Researcher: The target is a MarR family protein from Eubacteriales: MDPTKAIDRLYYNIILNELRMMNESNLYHSITYNSLLYLDLISYTENCTVSFLAGVLRVAKSSVTLKVNELIKQGLVEKKQSEQDRRVYFLTVRPEILEEFKKLDQATNYAVEQVKKQYTPDEMNRFCEMLDAFSSYYNDYCENTTKAKGDSREPESN

The starting minibinder is: MKTQKEIHEKLMEYLKKEYPDLYEEVKKANERMIANGDDPEEFARAFLNRYGLTGAIPDLREVV

Folding the sequences together gives this model.
Amino acid sequence: MDPTKAIDRLYYNIILNELRMMNESNLYHSITYNSLLYLDLISYTENCTVSFLAGVLRVAKSSVTLKVNELIKQGLVEKKQSEQDRRVYFLTVRPEILEEFKKLDQATNYAVEQVKKQYTPDEMNRFCEMLDAFSSYYNDYCENTTKAKGDSREPESN
Amino acid sequence: MKTQKEIHEKLMEYLKKEYPDLYEEVKKANERMIANGDDPEEFARAFLNRYGLTGAIPDLREVV
Repeated sequence: MDPTKAIDRLYYNIILNELRMMNESNLYHSITYNSLLYLDLISYTENCTVSFLAGVLRVAKSSVTLKVNELIKQGLVEKKQSEQDRRVYFLTVRPEILEEFKKLDQATNYAVEQVKKQYTPDEMNRFCEMLDAFSSYYNDYCENTTKAKGDSREPESN
Repeated sequence: MKTQKEIHEKLMEYLKKEYPDLYEEVKKANERMIANGDDPEEFARAFLNRYGLTGAIPDLREVV
């Protein structure tokens, strides 16, 4: 069994089924990948602000504000004024959208539970260790490609 | 280098030929974005940024 081909098959199935879920869901049908990035960051971050998003995404606050207002108009995000500082607004993802995110997570959880039924806890621990190693080297490559050249535009496909 | 339009067109041509099931889902996503007044070329850029480094679509790096 070739691990590279196994990983490629996994990613293909993830991509295909994520697109199917997005295309079939009324809540997702207008969401771009860029909008999904905002929603993920907002849902993950307690007390999320426009300033936080601008810093993480490395974009101007005005661009973030325009995008956030678009997401609010689409019914995806809510804005709540801080009780501590009236000039600060916190962002949250609407509960209906969070339920759709849970549906995407359910496929992963189901697959993990089925795999657990077939392997020992020790085997599953080794599997997790292999996944962590893969992720670490994958991220190292991506960081080096972004950072290592004075001209960061060199393609990966050498 | 290549424009976003050129990248989008090459991506769609490649997917239609090599991965028709994925092509159909990408096409549906593009059509929905156009209907909503969004820029379908932003989808192609975001797609390539998210998946172009993974090898999930083995020849995708060559299209970009």

Modeller: All structures and binding effects discussed here are inferred by computation, not measured.

Researcher: What does Y19E/E42M do to the starting binder?

Modeller: It is predicted to bind more weakly. A loop tyrosine becomes acidic, and a helix 3 glutamate becomes hydrophobic. Neither design can be placed reliably on the target, so contacts offer no explanation.

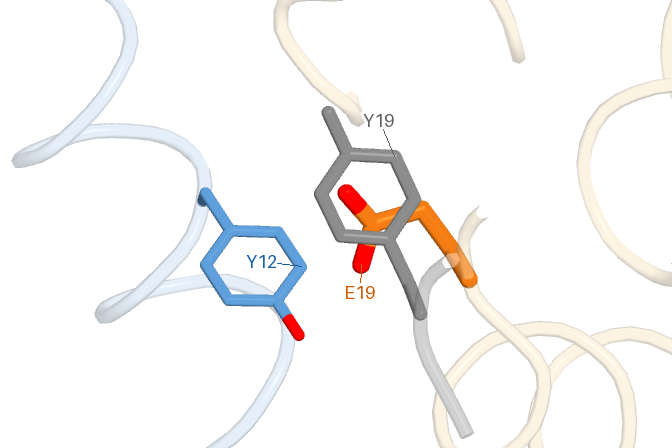
Y19E near target Y12, with the old side chain gray, the new one orange and target residues blue. Throughout, dashed lines are the polar contacts of just the one model drawn; the text counts only contacts that most of the models share.

Researcher: And R50K, in helix 3?

Modeller: The prediction is essentially unchanged, and the start remains the incumbent. Lysine preserves the positive charge, and the binding arrangement stays uncertain.

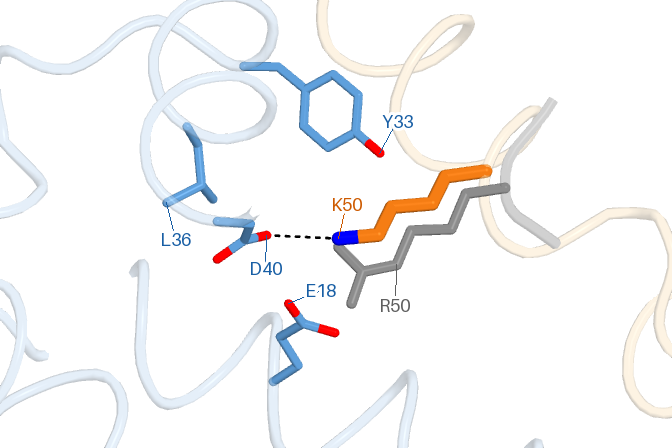
R50K with target E18, Y33, L36 and D40.

Researcher: What about reversing a charge in helix 2 with R32E?

Modeller: That design scores below the start. With no dependable pose for either, the loss cannot be traced to a contact.

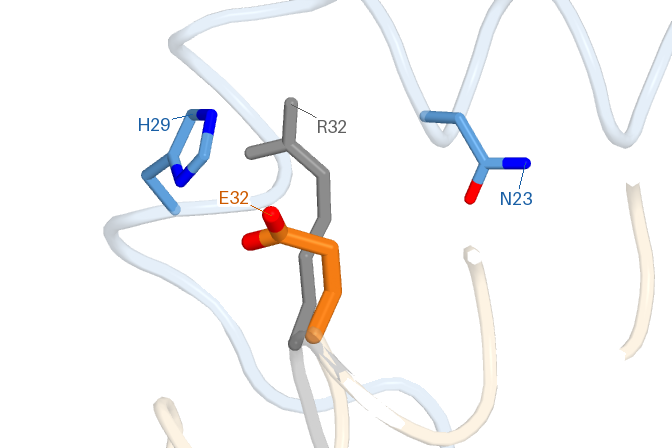
R32E beside target N23 and H29.

Researcher: How does M33D, one position along, fare?

Modeller: It is predicted to bind more tightly and becomes the incumbent. A credible pose now emerges, with binder D33 resting against target T32 and Y33 and hydrogen bonding to the Y33 backbone. A carboxylate accepts hydrogen bonds far better than methionine does, which may help fix the binder in place.

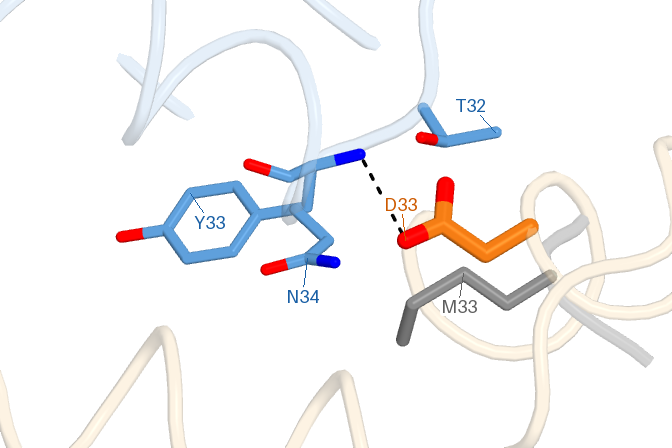
M33D with target T32, Y33 and N34.

Researcher: What happens when E25D/T54K is added?

Modeller: The predicted effect is negative, and the pose becomes uncertain again. In the incumbent, E25 on helix 2 lies against target L16, L19 and R20, forming a salt bridge with R20 and hydrogen bonds with N23. Binder loop residue T54 only grazes target Y138. The shorter aspartate may fail to reach glutamate's partners, though the lysine could also contribute.

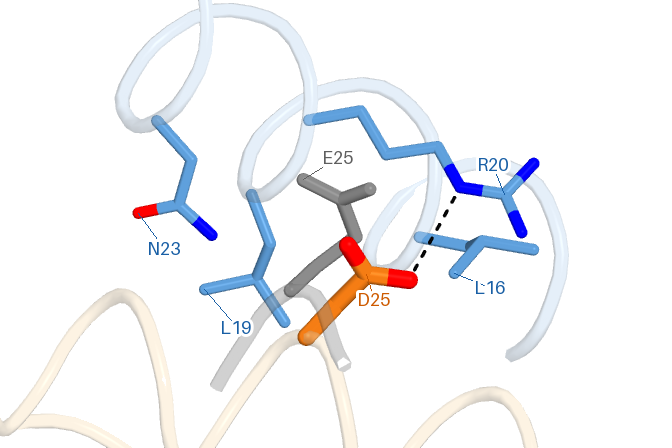
E25D among target L16, L19, R20 and N23.

Researcher: And A29I/R50K?

Modeller: This design scores above the incumbent, and both substitutions carry forward. On helix 2, binder A29 has a backbone hydrogen bond to target N23, whereas I29 packs against target L19 and M22. Binder K50 keeps arginine's salt bridges to target E18 and D40 and adds contact with L37. Better hydrophobic coverage by isoleucine is a plausible cause, but R50K was neutral alone only in a design without a reliable pose, so it may share the credit.

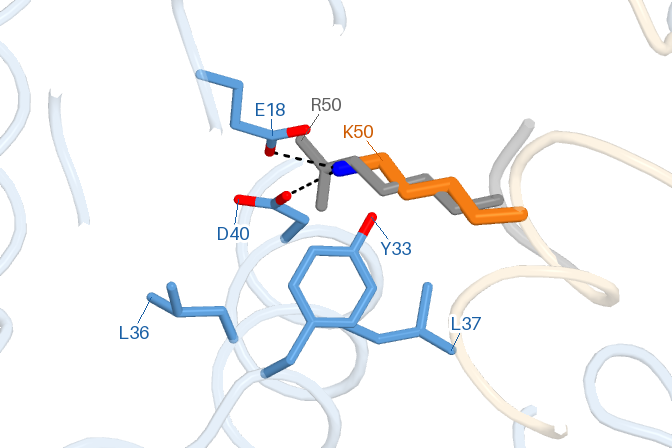
R50K with target E18, Y33, L37 and D40.

Researcher: What comes of introducing two isoleucines, K28I/F43I?

Modeller: The result is expected to be a weaker binder. Position 28 in helix 2 touches target N23 either way, but in helix 3, I43 scarcely reaches target Y33, where F43 packs. Binder I29 picks up contact with Y33, while binder N36 loses target S30 and binder E42 loses its hydrogen bond to target N34. Lost aromatic packing may matter, though the pair does not isolate it.

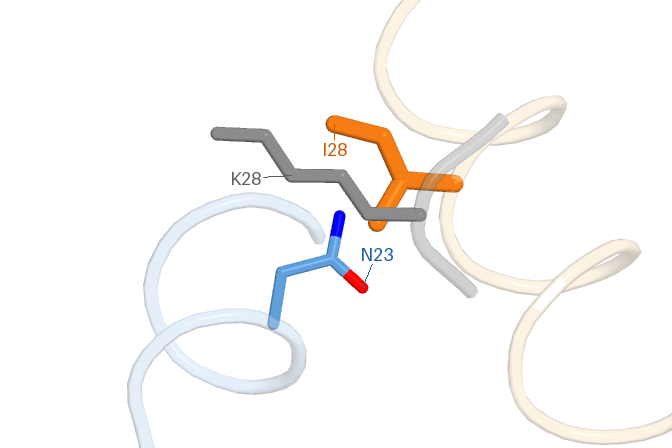
K28I next to target N23.

Researcher: What about F43A by itself?

Modeller: It is predicted to bind more weakly. Alanine keeps little of the contact with target Y33, and binder N36 loses its contacts with target H29 and S30. As with isoleucine, the likely problem is that a smaller side chain cannot replace the phenyl ring against the tyrosine.

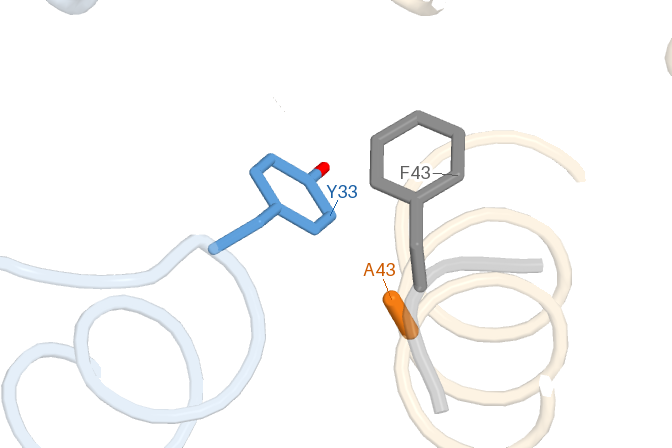
F43A opposite target Y33.

Researcher: How does helix 2 respond to I29W/R32L?

Modeller: The design scores far below the incumbent and has no trustworthy pose. Before the change, binder I29 sits on target L19 and M22, while binder R32 hydrogen bonds to the M22 backbone and leans on target H29. Tryptophan may be too bulky, and leucine's side chain cannot donate that bond. Either could be responsible.

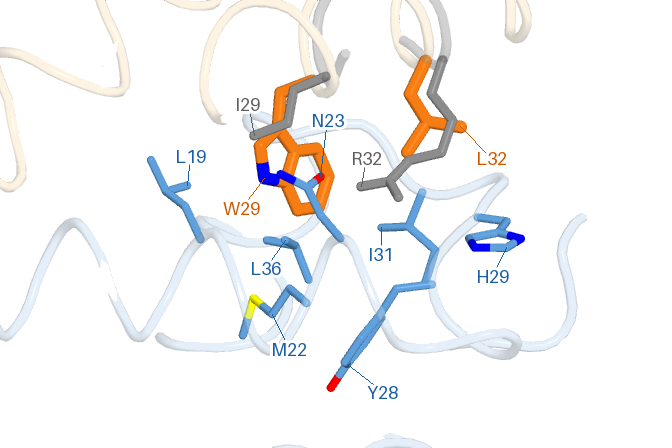
I29W/R32L with target L19, M22, N23 and H29.

Researcher: And V26A, in the same helix?

Modeller: The predicted effect is positive, making this the incumbent. Valine and alanine both merely brush target L19. Elsewhere, binder I29 gains packing with target N23 and binder Y51 with target E18, while binder N36 loses target S30. The smaller residue may let its neighbours settle more closely.

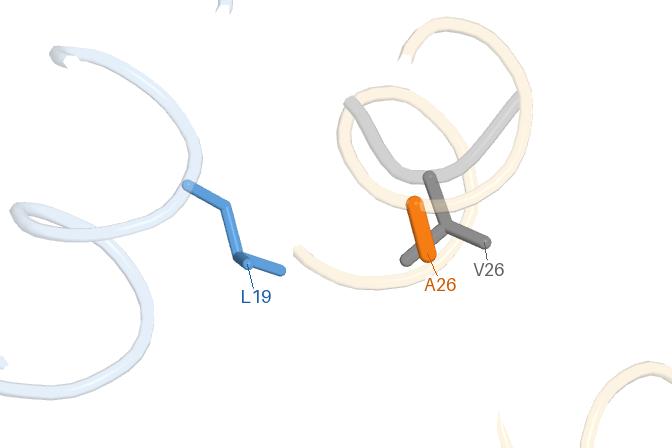
V26A near target L19.

Researcher: What does shortening an acid in helix 3, E42D, do?

Modeller: It scores level with the incumbent and is not kept. Binder E42 packs and hydrogen bonds with target N34, which D42 hardly touches, so that bond appears to contribute little.

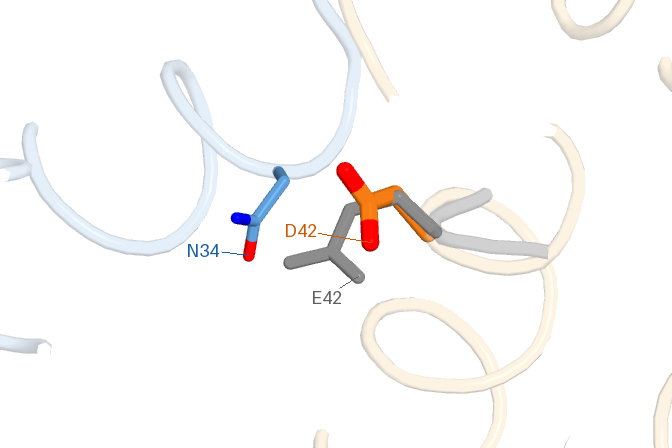
E42D beside target N34.

Researcher: And D33T?

Modeller: A weaker binder is expected. Threonine makes no lasting target contact, giving up aspartate's packing against target T32 and its bond to the Y33 backbone. Binder D38 also loses its hydrogen bond to T32, and the packing gained with V26A disappears. Being small and polar seems insufficient here, and the carboxylate probably acts as an anchor.

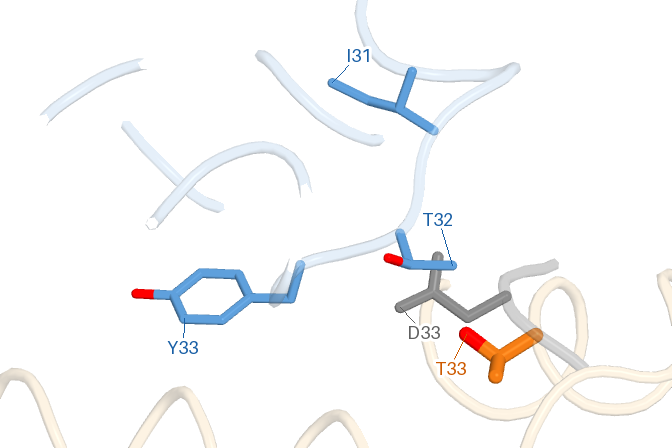
D33T with target I31, T32 and Y33.

Researcher: How does Q4Y/T54P compare?

Modeller: Predicted binding is about the same, so the incumbent stays. Position 4, in helix 1, has no persistent target contact with either residue. Position 54 now bonds to target Y138 through the backbone, and proline preserves that. Binder N36 regains target S30 and binder D38 forms a salt bridge with target K67, without net benefit.

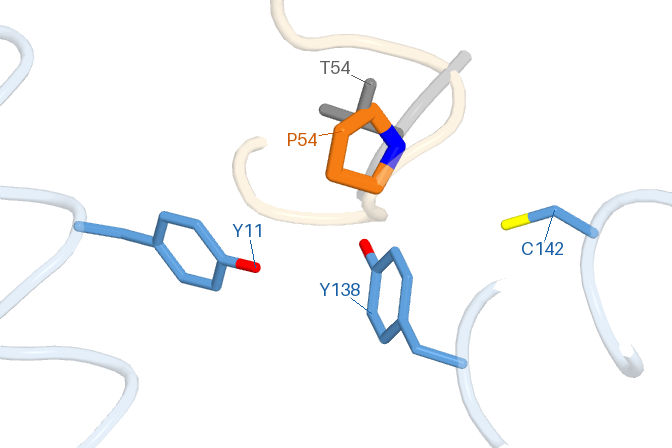
T54P with target Y11, Y138 and C142.

Researcher: What about G55Y in that loop?

Modeller: The predicted effect is neutral, and glycine stays. Tyrosine packs against target I7 and Y11, but glycine's backbone hydrogen bond to target Y138 goes, as does the contact of binder N49 with target L57. The gains and losses may cancel.

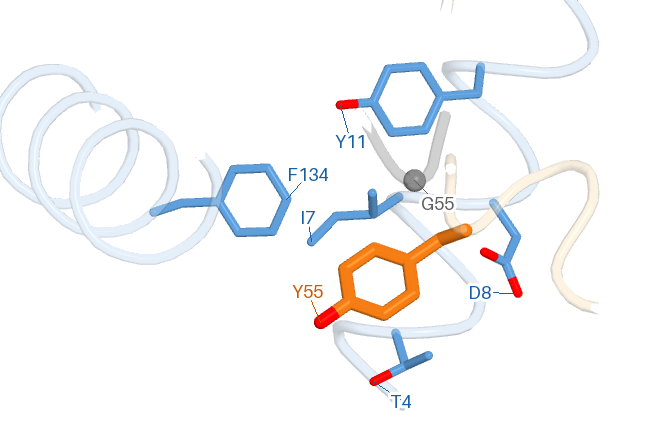
G55Y near target I7, D8 and Y11, with the old binder laid onto the new pose.

Researcher: And the loop substitutions D38E/I57L?

Modeller: This design is expected to be a stronger binder and takes over as the incumbent. Binder E38 retains the packing and hydrogen bond with target T32 and adds a salt bridge to K67, although it also approaches the like-charged target E70. Binder L57 covers target Y12 as well as I15, where isoleucine meets only I15. Longer reach and broader packing could both help, and their effects are not separated.

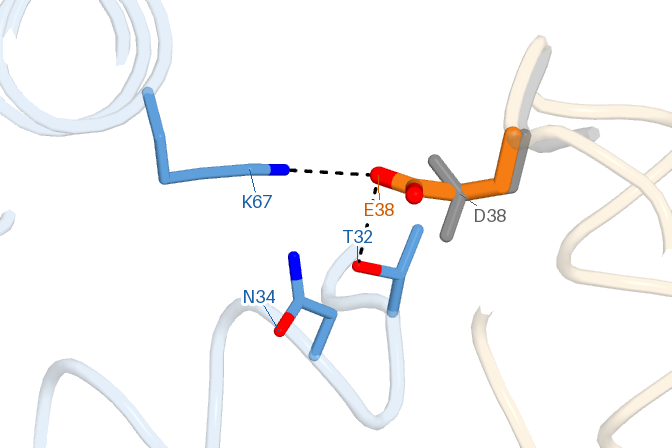
D38E with target T32, N34 and K67.

Researcher: What follows from F43H/L57F?

Modeller: It is predicted to bind much more weakly. Binder H43 makes only glancing contact with target Y33, and binder F57 loses target Y12 and most of its contact with I15. Binder F47 also leaves I15, and binder R32 and N36 lose hydrogen bonds to target N23 and H29. New packing by binder I29, R45 and Y51 does not compensate. Histidine may be too polar and phenylalanine the wrong shape, but their shares are unknown.

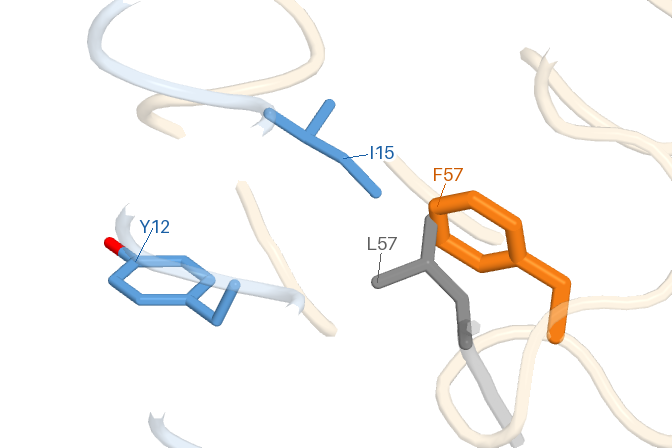
L57F beside target Y12 and I15.

Researcher: How about R32E/E42H?

Modeller: The predicted effect is strongly negative. Binder R32 hydrogen bonds to target N23 and the M22 backbone and rests on H29, whereas E32 just skims H29. Position 42 has only marginal contact with target N34 before and after. Binder L57 and P58 also lose target Y12 and D8, respectively. Glutamate cannot donate arginine's hydrogen bonds, and R32E alone also scores below the start, so it is the likelier cause.

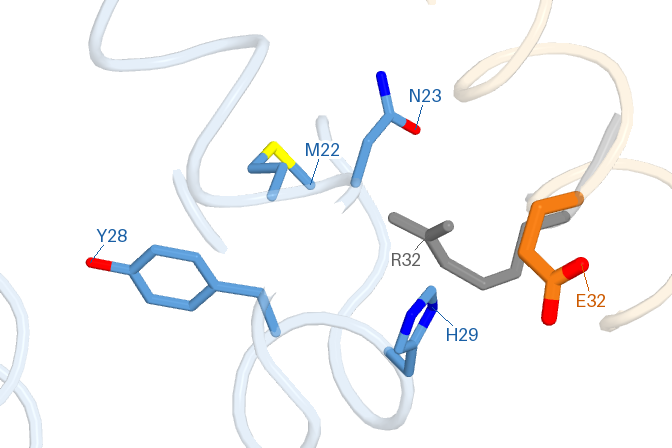
R32E with target M22, N23, Y28 and H29.

Researcher: And L22D, in helix 2?

Modeller: It scores far below the incumbent. Binder L22 lies across target Y12, I15 and L16. Aspartate keeps Y12 and L16 but loses I15, and binder N36 loses its bond to the target H29 backbone. Pressing a charge against this hydrophobic patch probably strips it of water with little in return.

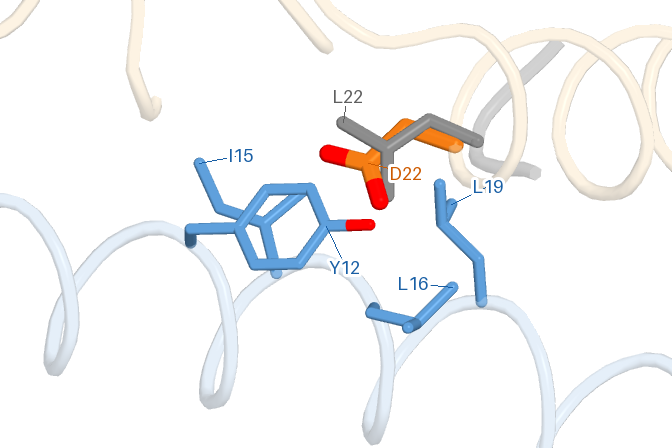
L22D among target Y12, I15, L16 and L19.

Researcher: Which design is best overall?

Modeller: The one carrying V26A/A29I/M33D/D38E/R50K/I57L. It has a confidently modelled interface and is predicted to bind much more tightly than the start. Its sequence is: MKTQKEIHEKLMEYLKKEYPDLYEEAKKINERDIANGEDPEEFARAFLNKYGLTGALPDLREVV

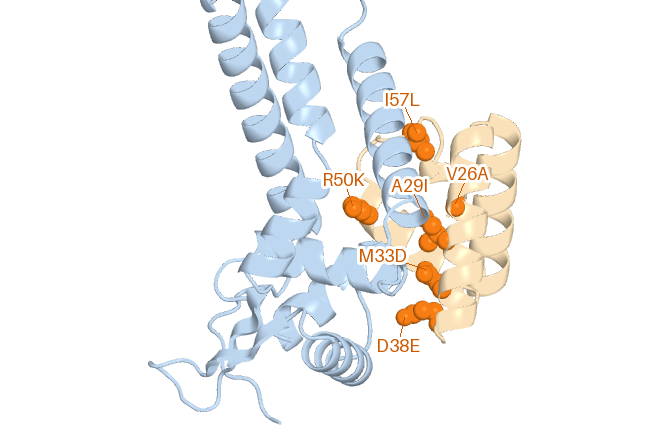
The final complex, with the target pale blue, the binder pale orange and side chains that differ from the start as orange spheres.

Researcher: What does this target want from a binder?

Modeller: The predictions favor hydrophobic side chains along target Y12, I15, L16, L19 and M22, supplied by binder L22, I29 and L57, with a small alanine at binder position 26. Against target Y33, they favor phenylalanine at binder position 43, with F47 alongside.

Around that packing, they favor well-matched polar groups: binder D33 for the target Y33 backbone, and binder R32 for target N23 and the M22 backbone. Charges pair up as binder E25 with target R20, binder E38 with target K67, and a basic residue at binder position 50 with target E18 and D40.

Binder positions 4 and 55 tolerate tyrosine, 42 aspartate and 54 proline, without predicted gain. The predictions argue against aspartate at 22, glutamate at 32, threonine at 33 and a small residue at 43. Aspartate at 25, tryptophan at 29 and phenylalanine at 57 also look unfavorable, though that evidence comes only from paired substitutions.